Researcher: The target is large ribosomal subunit protein uL24 from Myxococcota, with this sequence: MMGQRLKKDDMVVVIAGRDKGAQGRVLKVMKDRERVLVEGINVVRRHTSPTPQNPEGGIIEKELPVHVSNVMIWDDSAETRTRVRYETDDEGQKTRVTVKGGKSLD

The starting design is a 92-residue minibinder: GGEDEEDEEEDEEAESQAIAEYLIDSLISVAKKLAAEGTDPEVIALVAKVLNDPEYFVALFEKFEEIPPEYMSLSSEERIARLVALVKEVAQ

The predicted pose of the binder on its target:
């Protein structure tokens, strides 16, 4: 088990691009494209036009995918971005643990 | 080094933003057109599904990124037909 694998609900921080430094939870991992959706990151906002049926109009917001290389796990207890490593628990299952803070992610 | 890498990511993000803005506008326009014509309620429901569900929207977005730029040379009706076909592909 090599390299960092992101999972839904991981807290991450953006390390490159226009949202650098922003944090969010992983909404979806797209392994085929090496991309991830992160809440609040790479958001497009569109104001929709008022219509007779909806005279107020509206705002549509969508998170767009970012490449996995642009994010890292955020360890909130250590308040730092970090890589992960694997440990084996008492039941023989592999778990992800943050390198910097020793926090179990699973 | 890292500044060159950061610049490439910002350019890619700007392109992704522009594509997503176009898709959102196009989906809304299609829904309004079909509703005004009183036709294709099944398609209107699929468009709403894509606009309301992040997984379906991202699936459409990724398929749309693969369309050649010649798409913009098509007529408005041909573009609508192609977009509807993609919506059906990802949401049905």
């Amino acid at each position: 088990m090599m390299g960092q694998r992101l999972k839904k609900d991981d807290m991450v921080v953006v390390i490159a691009g226009r949202d650098k430094g922003a944090q969010g939870r992983v909404l979806k991992v797209m392994k085929d494209r090496e991309r991830v959706l992160v809440e609040g990151i790479n958001v497009v906002r569109r104001h929709t036009s008022p219509t007779p049926q909806n005279p107020e109009g509206g705002i549509i917001e969508k998170e767009l995918p970012v490449h996995v290389s642009n994010v890292m796990i955020w360890d909130d207890s250590a308040e730092t971005r970090t890589r992960v490593r694997y440990e084996t628990d008492d039941e023989g299952q592999k778990t992800r643990v943050t390198v910097k803070g020793g926090k179990s992610l699973d | 080094g890292g500044e060159d890498e950061e610049d490439e990511e910002e350019d890619e993000e700007a392109e992704s933003q522009a594509i997503a803005e176009y898709l959102i506008d196009s989906l809304i326009s299609v829904a309004k057109k079909l509703a005004a014509e009183g036709t294709d309620p099944e398609v209107i429901a699929l468009v709403a599904k894509v606009l309301n569900d992040p997984e379906y929207f991202v699936a459409l977005f990724e398929k749309f990124e693969e369309i050649p730029p010649e798409y913009m040379s098509l007529s408005s009706e041909e573009r609508i037909a192609r977009l509807v076909a993609l919506v059906k592909e990802v949401a049905q």

Where do they meet?

Modeller: All the structures and binding outcomes here are computed, not measured. Binder helix 1 runs from the target's R18 and N70 across a strand surface that includes V44, R46, I60 and L64. Helix 3 covers target M30, L37 and P65 and forms salt bridges with R33 and R35. Helix 2 adds a backbone hydrogen bond from L51 to target K62. Each design is compared with the baseline, the best design so far.

Researcher: What happens with E6V and E10L in helix 1? Binder E6 grazes target K20, and E10 rests against G17 and R18.

Modeller: Predicted affinity is about the same, so neither change is kept. V6 has no lasting contact, while L10 and binder E13 lie against target R18. The two lost charges seem to contribute little.

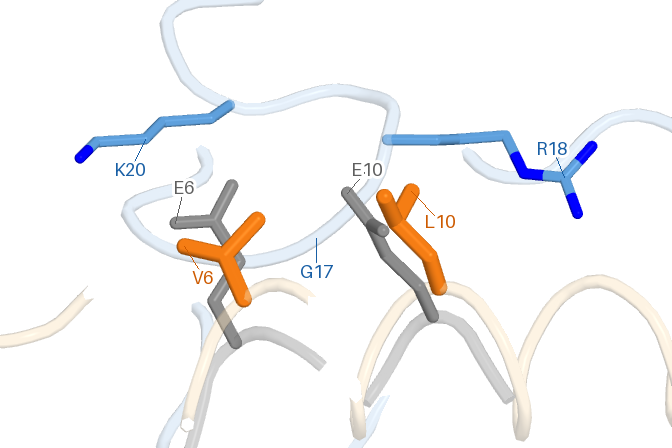
E6V and E10L near target G17, R18 and K20, with old side chains in gray, new ones in orange and target residues in blue. Each close-up shows one of several predicted models, with close polar atoms joined by dashes; the description keeps to bonds found in a majority of the models.

Researcher: And E10L alone, replacing the glutamate beside target G17 and R18?

Modeller: Again predicted binding holds level, and the baseline stays. Leucine touches the same two residues, suggesting that this contact needs no acid.

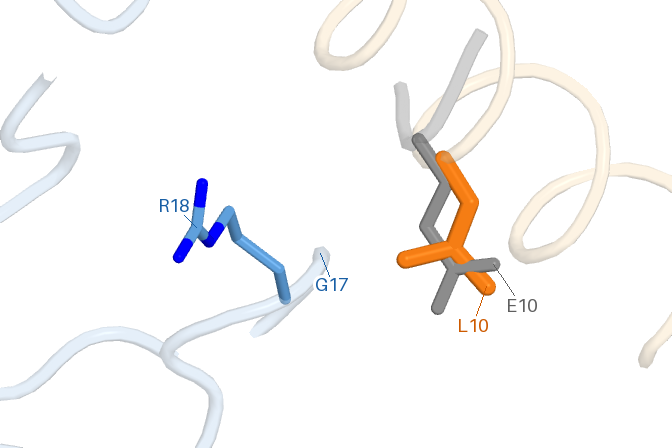
E10L beside target G17 and R18.

Researcher: In helix 3, E55 brushes target K28 and E65 forms a salt bridge with R35. What about E55R with E65R?

Modeller: That brings a large predicted loss and is dropped. The binder can no longer be placed reliably. Arginines facing the target's lysine and arginine probably turn attraction into repulsion, though the two changes cannot be separated.

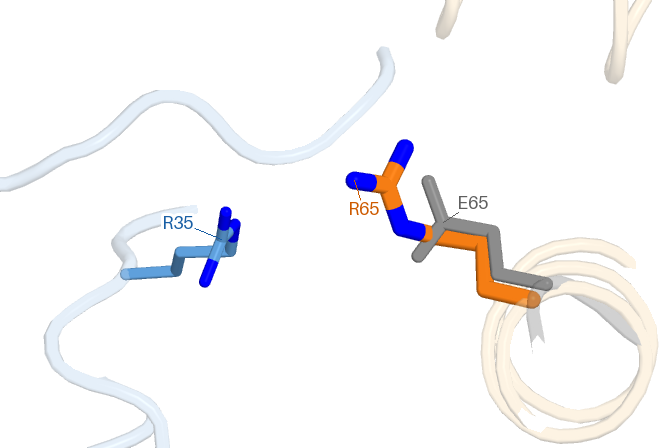
E65R beside target R35.

Researcher: How do E12M and I24L fare? Binder E12 has no stable partner, while I24 sits against target R46 and I60.

Modeller: This design is a poorer predicted binder and is set aside. Its position on the target is uncertain. Leucine branches differently from isoleucine and may fit the strand surface less well, but E12M could also be responsible.

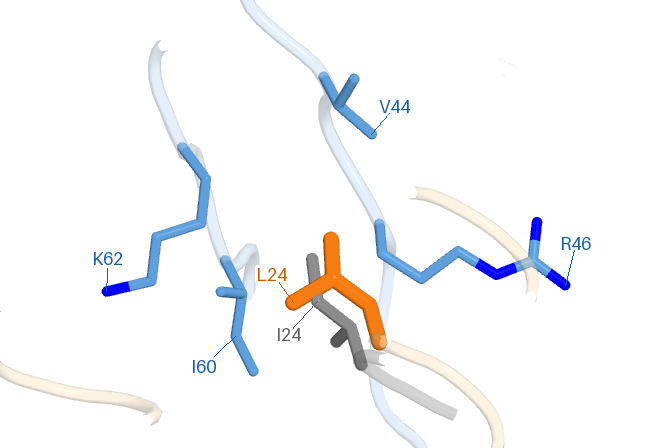
I24L among target V44, R46, I60 and K62.

Researcher: A20G removes a methyl group that lies against target V44 and L64. What follows?

Modeller: Predicted affinity increases, and A20G enters the baseline. Glycine only skims those residues, but binder S16 gains a hydrogen bond to target N42, and E13 settles against R18. Glycine usually costs helix stability; here its small size may let the helix sit closer.

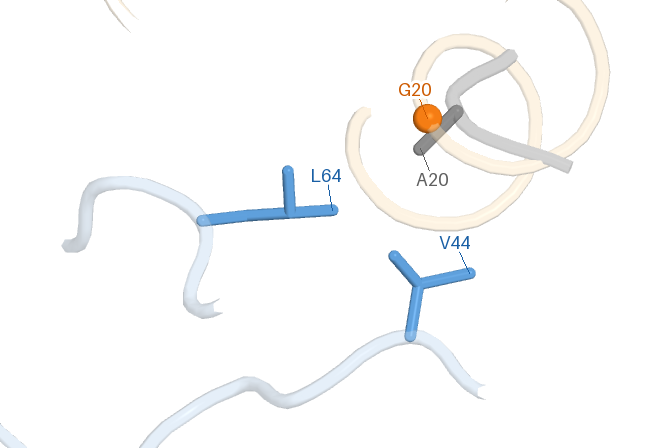
A20G facing target V44 and L64.

Researcher: What about E55H with F57M? Binder E55 lightly touches target K28, and F57 leans on K62.

Modeller: Predicted binding is much weaker, so both are discarded. No dependable bound arrangement emerges. The flat ring may cover the lysine's hydrocarbon stem better than flexible methionine does, although the loss of E55 may matter too.

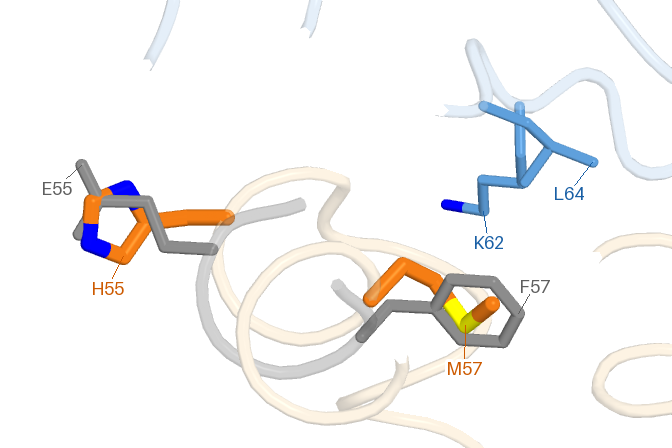
F57M and E55H, with target K62 and L64.

Researcher: Binder K32 just reaches target S49 and T51. What does K32A do?

Modeller: It leaves predicted affinity essentially unchanged and is not adopted. Alanine makes no persistent contact, so the lysine's glancing touch probably adds little.

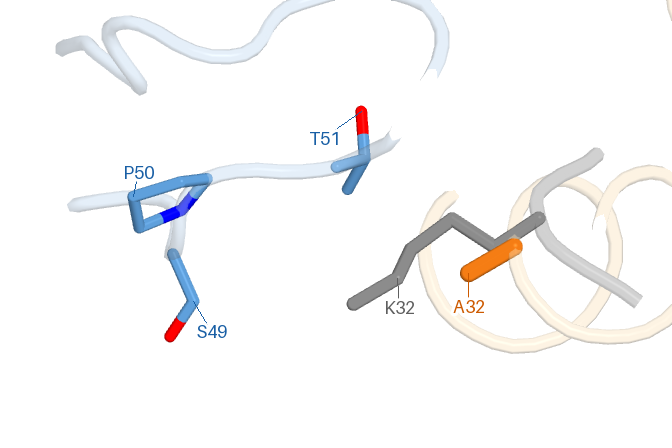
K32A near target S49, P50 and T51.

Researcher: And G20R, where the binder's glycine skims target V44 and L64?

Modeller: The design is expected to be a far weaker binder, and glycine stays. There is no trustworthy placement, but crowding is a likely cause: arginine brings bulk and charge to a hydrophobic spot where even alanine does less well than glycine.

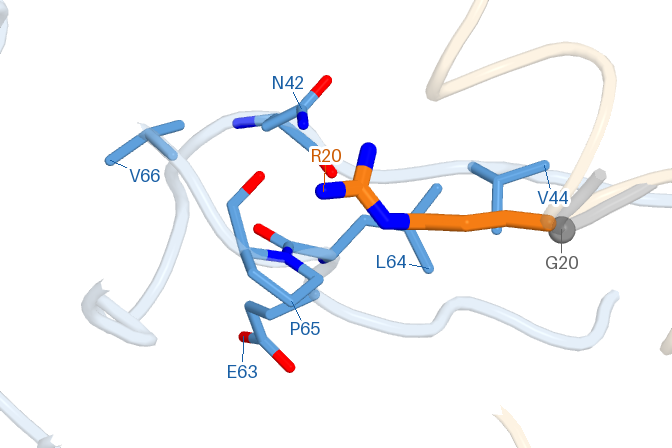
G20R laid onto the earlier design's pose, with target N42, V44, E63, L64, P65 and V66.

Researcher: What comes of K32N with E66D? Binder K32 grazes target S49 and T51, and E66 pairs with R33.

Modeller: A predicted gain, and both join A20G in the baseline. N32 rests against target T51, and D66 keeps the salt bridge to R33. Elsewhere, binder E6 pairs with target K20 and V58 meets P65, although E13 nears the like-charged D19. The shorter side chains may seat the binder better, but neither can be credited alone.

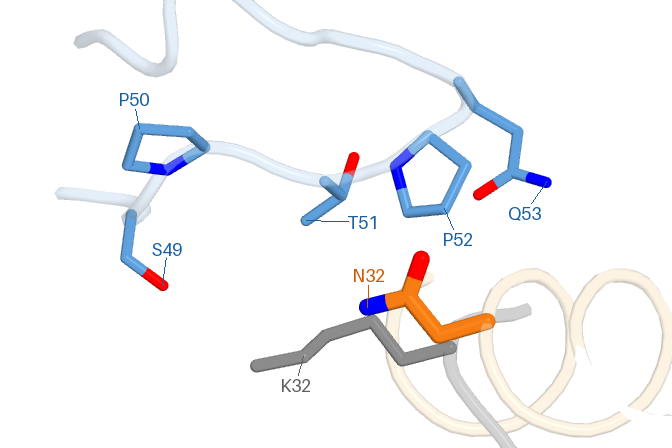
K32N beside the target stretch from S49 to Q53.

Researcher: Binder P54 has a faint contact with target L37, and E55 now lies against K28. How about P54F with E55V?

Modeller: Predicted affinity decreases sharply, and the pair is rejected. The complex is too uncertain to read contacts from. Phenylalanine might crowd the target, or the changes might disturb the start of helix 3, where proline is often well suited.

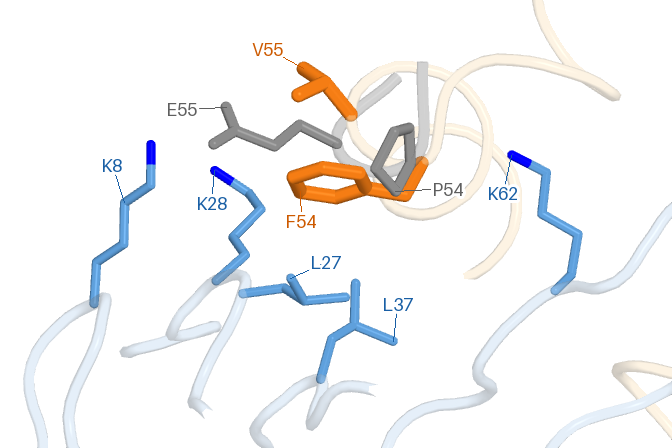
P54F and E55V, with target K8, L27, K28, L37 and K62.

Researcher: What about E9N, at a glutamate that hydrogen-bonds to target N70?

Modeller: There is no real predicted gain or loss, so E9 remains. Asparagine only brushes target A16, G17 and N70. Meanwhile binder I28 meets target T51, N32 hydrogen-bonds to the P50 backbone, and E55 forms a salt bridge with K28. The original bond may be dispensable, or these contacts may offset it.

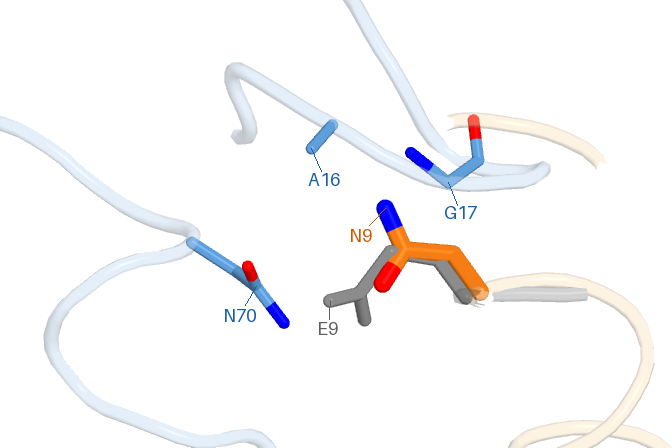
E9N near target A16, G17 and N70.

Researcher: And A35N with E55Y? Binder A35 scarcely reaches target Q53, and E55 rests on K28.

Modeller: Predicted binding is comparable, and the baseline stands. N35 hydrogen-bonds to target Q53, while Y55 stays against K28 and hydrogen-bonds to the L27 backbone. Binder E6 loses its bridge to K20. Extra hydrogen bonds need not help, perhaps because they replace bonds to water.

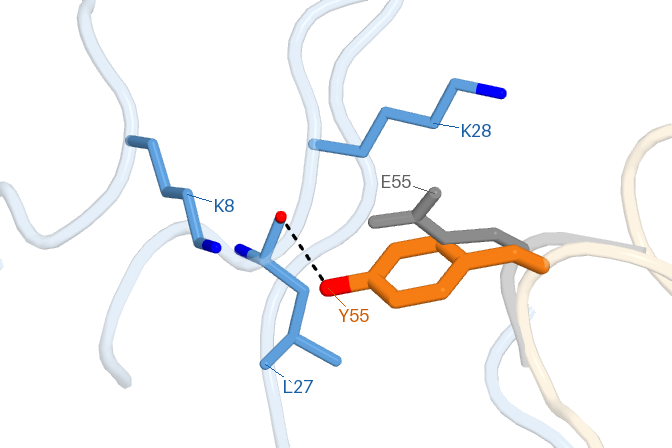
E55Y beside target K8, L27 and K28.

Researcher: Binder E65 now forms salt bridges with both target R33 and R35. What does E65W do?

Modeller: It gives a predicted loss and is not kept. Tryptophan finds no stable contact. Binder E12 picks up a bridge to target R35, but E62 loses its own, and E6 parts from K20. An acid appears to suit this pair of arginines better than a large neutral ring.

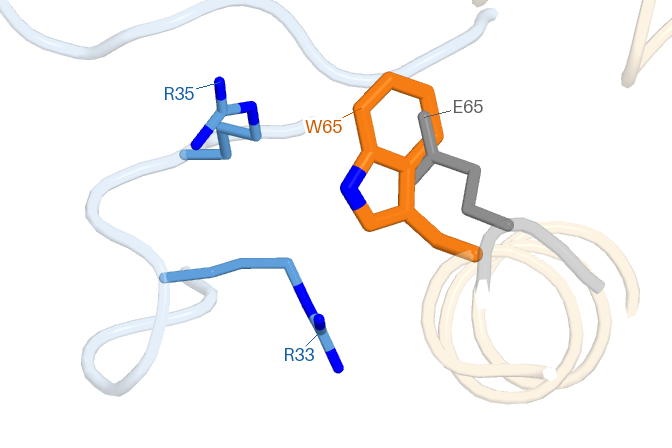
E65W beside target R33 and R35.

Researcher: How does E13M fare? Binder E13 lies against target R18 and hydrogen-bonds to its backbone, close to the negative D19.

Modeller: Predicted affinity holds steady, so E13 stays. Methionine contacts target R18, D19 and N42, while binder E9 and E10 meet A16 and G17, respectively. Added packing and relief from repulsion may balance the lost hydrogen bond.

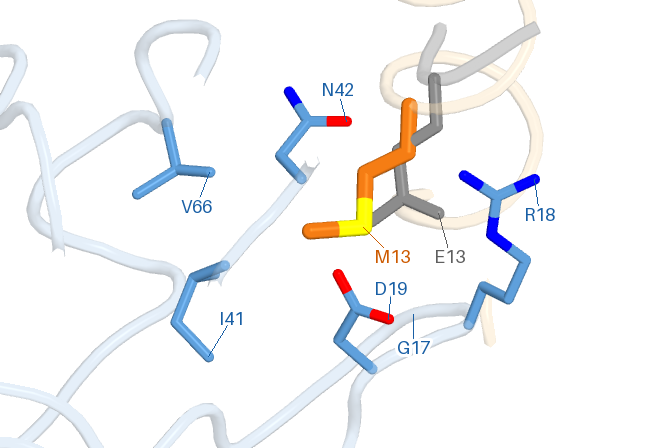
E13M among target residues including R18, D19 and N42.

Researcher: What about Q17M with A31G? Binder Q17 hydrogen-bonds to the backbone of target V43 and touches V44, while A31 has no regular contact.

Modeller: Predicted binding is weaker, and neither is carried forward. M17 lies along target N42, V43 and V44, and G31 grazes Q53. Binder S16 loses its bond to N42, E6 loses its bridge to K20, and E13 moves away from D19. Methionine cannot reproduce the amide's hydrogen bond, which may explain the result, but the new glycine could also loosen the helix.

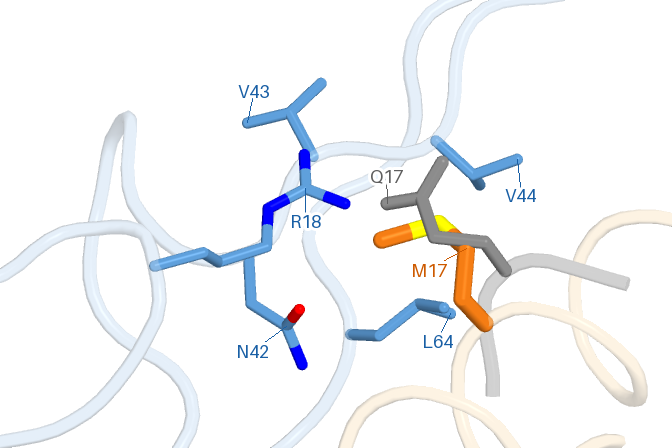
Q17M with target R18, N42, V43, V44 and L64.

Researcher: And E62Y? Binder E62 touches target M30 and R33, with a backbone hydrogen bond to R33, a salt bridge to R35 and the like-charged D32 nearby.

Modeller: That makes a poorer predicted binder, so glutamate stays. Tyrosine still touches target M30 and R33 but lacks both polar links. Binder E65 also loses its bridge to R35, and E6 its bridge to K20. E62 probably helps organize the charge network around the arginines.

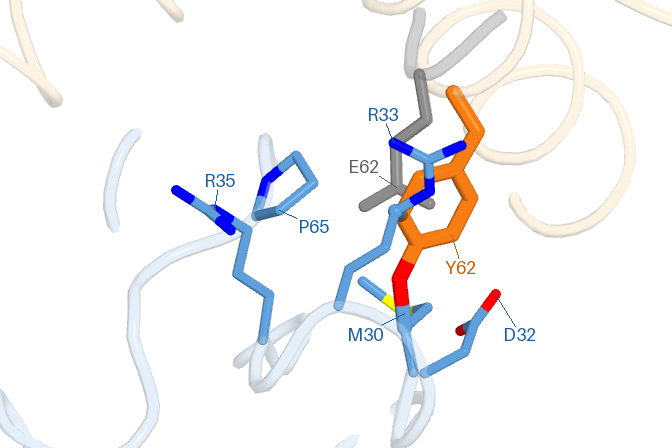
E62Y among target M30, D32, R33, R35 and P65.

Researcher: Binder E10 now only brushes target R18, while E13 rests on it and bonds to its backbone, near D19. What happens with E10D and E13V?

Modeller: The design is expected to bind about as well as the baseline, which is retained. D10 now hydrogen-bonds to the backbone of target R18, and V13 lies against that residue. Together they seem to do what E13 did.

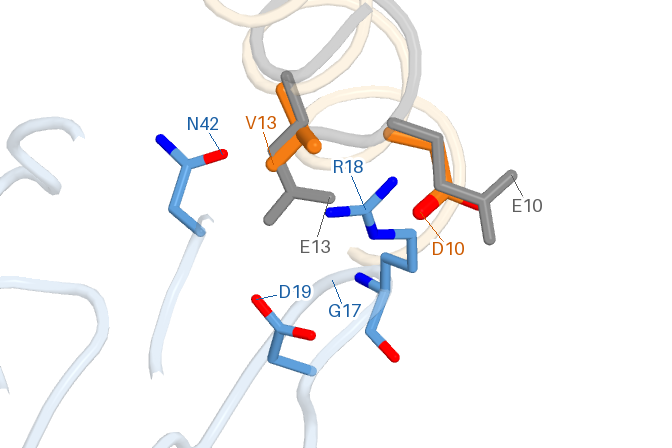
E10D and E13V near target G17, R18, D19 and N42.

Researcher: What about F57E, where the binder's ring lies across target K62 and L64?

Modeller: Predicted affinity decreases, and F57 is retained. Glutamate forms a salt bridge with target K62, and the binder shifts. Its S16, I24 and D25 gain contacts with target R35, L64 and R46, respectively, while E6 and E13 lose their polar links to K20 and R18. The new charge pair apparently cannot replace the ring's hydrophobic packing.

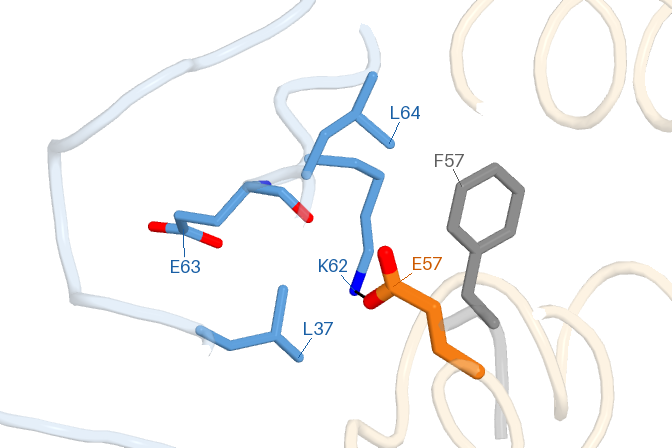
F57E with target L37, K62, E63 and L64.

Researcher: And F61L, where the binder's ring lies across target L64 and P65?

Modeller: The predicted gain is large, and F61L enters the baseline. Leucine contacts target M30 and P65, and the binder shifts. Its I24 reaches target L64, and D25 and I28 close against R46. E6 and E13 lose their links to K20 and R18, and E13 leaves D19. The smaller hydrophobic side chain may let both helices seat better. Several of these rearrangements also accompany F57E, so they do not explain the gain by themselves.

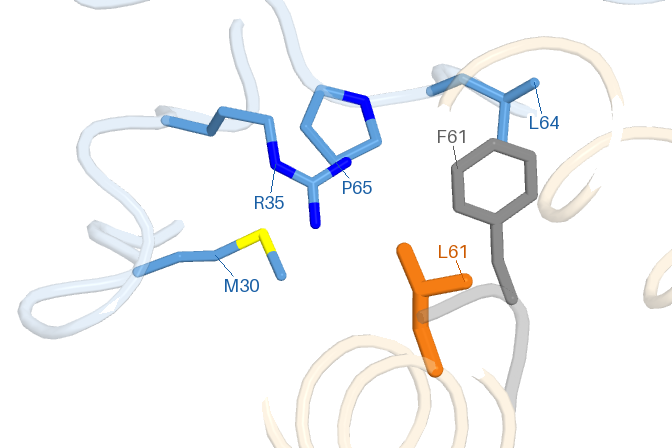
F61L among target M30, R35, L64 and P65.

Researcher: Which design is best overall?

Modeller: The one carrying A20G, K32N, F61L and E66D. It is expected to be a much stronger binder than the start, and its interface is modelled with confidence. Its sequence is: GGEDEEDEEEDEEAESQAIGEYLIDSLISVANKLAAEGTDPEVIALVAKVLNDPEYFVALLEKFEDIPPEYMSLSSEERIARLVALVKEVAQ

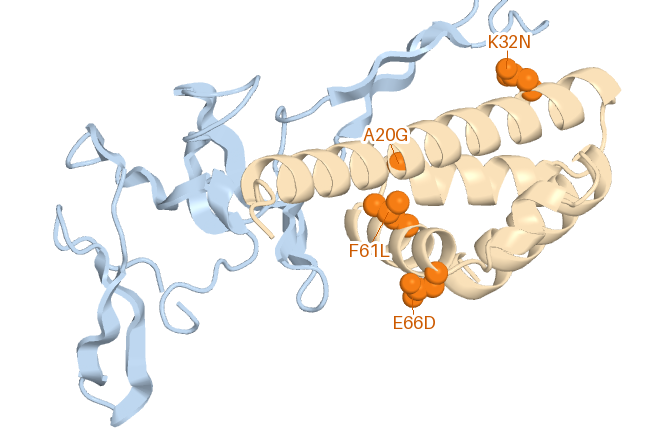
The whole final complex, with the target in pale blue, the binder in pale orange and side chains that differ from the start as orange spheres.

Researcher: What does this target want from a binder?

Modeller: The predictions favor a closely fitted hydrophobic center. In helix 1, that means glycine at 20, I24 against target V44, K62 and L64, and I28 against R46 and I60. In helix 3, it means a ring at 57 over target K62 and L64, V58 on M30 and L37, and leucine in preference to phenylalanine at 61.

Around that center, they favor acids facing the target's basic residues: binder E21 and D25 at R46, E55 at K28, and E62, E65 and D66 around R33 and R35. Binder Q17 supplies a hydrogen bond to target N42. The support for Q17, I24, N32, P54, E55 and D66 comes from paired changes, and that for E21, D25, I28 and V58 from contacts alone. Binder positions 6, 9, 10 and 13 appear tolerant.

The predictions argue against bulk at binder position 20, an acid at 57, aromatic replacements at 62 or 65, and arginines placed together at 55 and 65, opposite the target's own positive charges.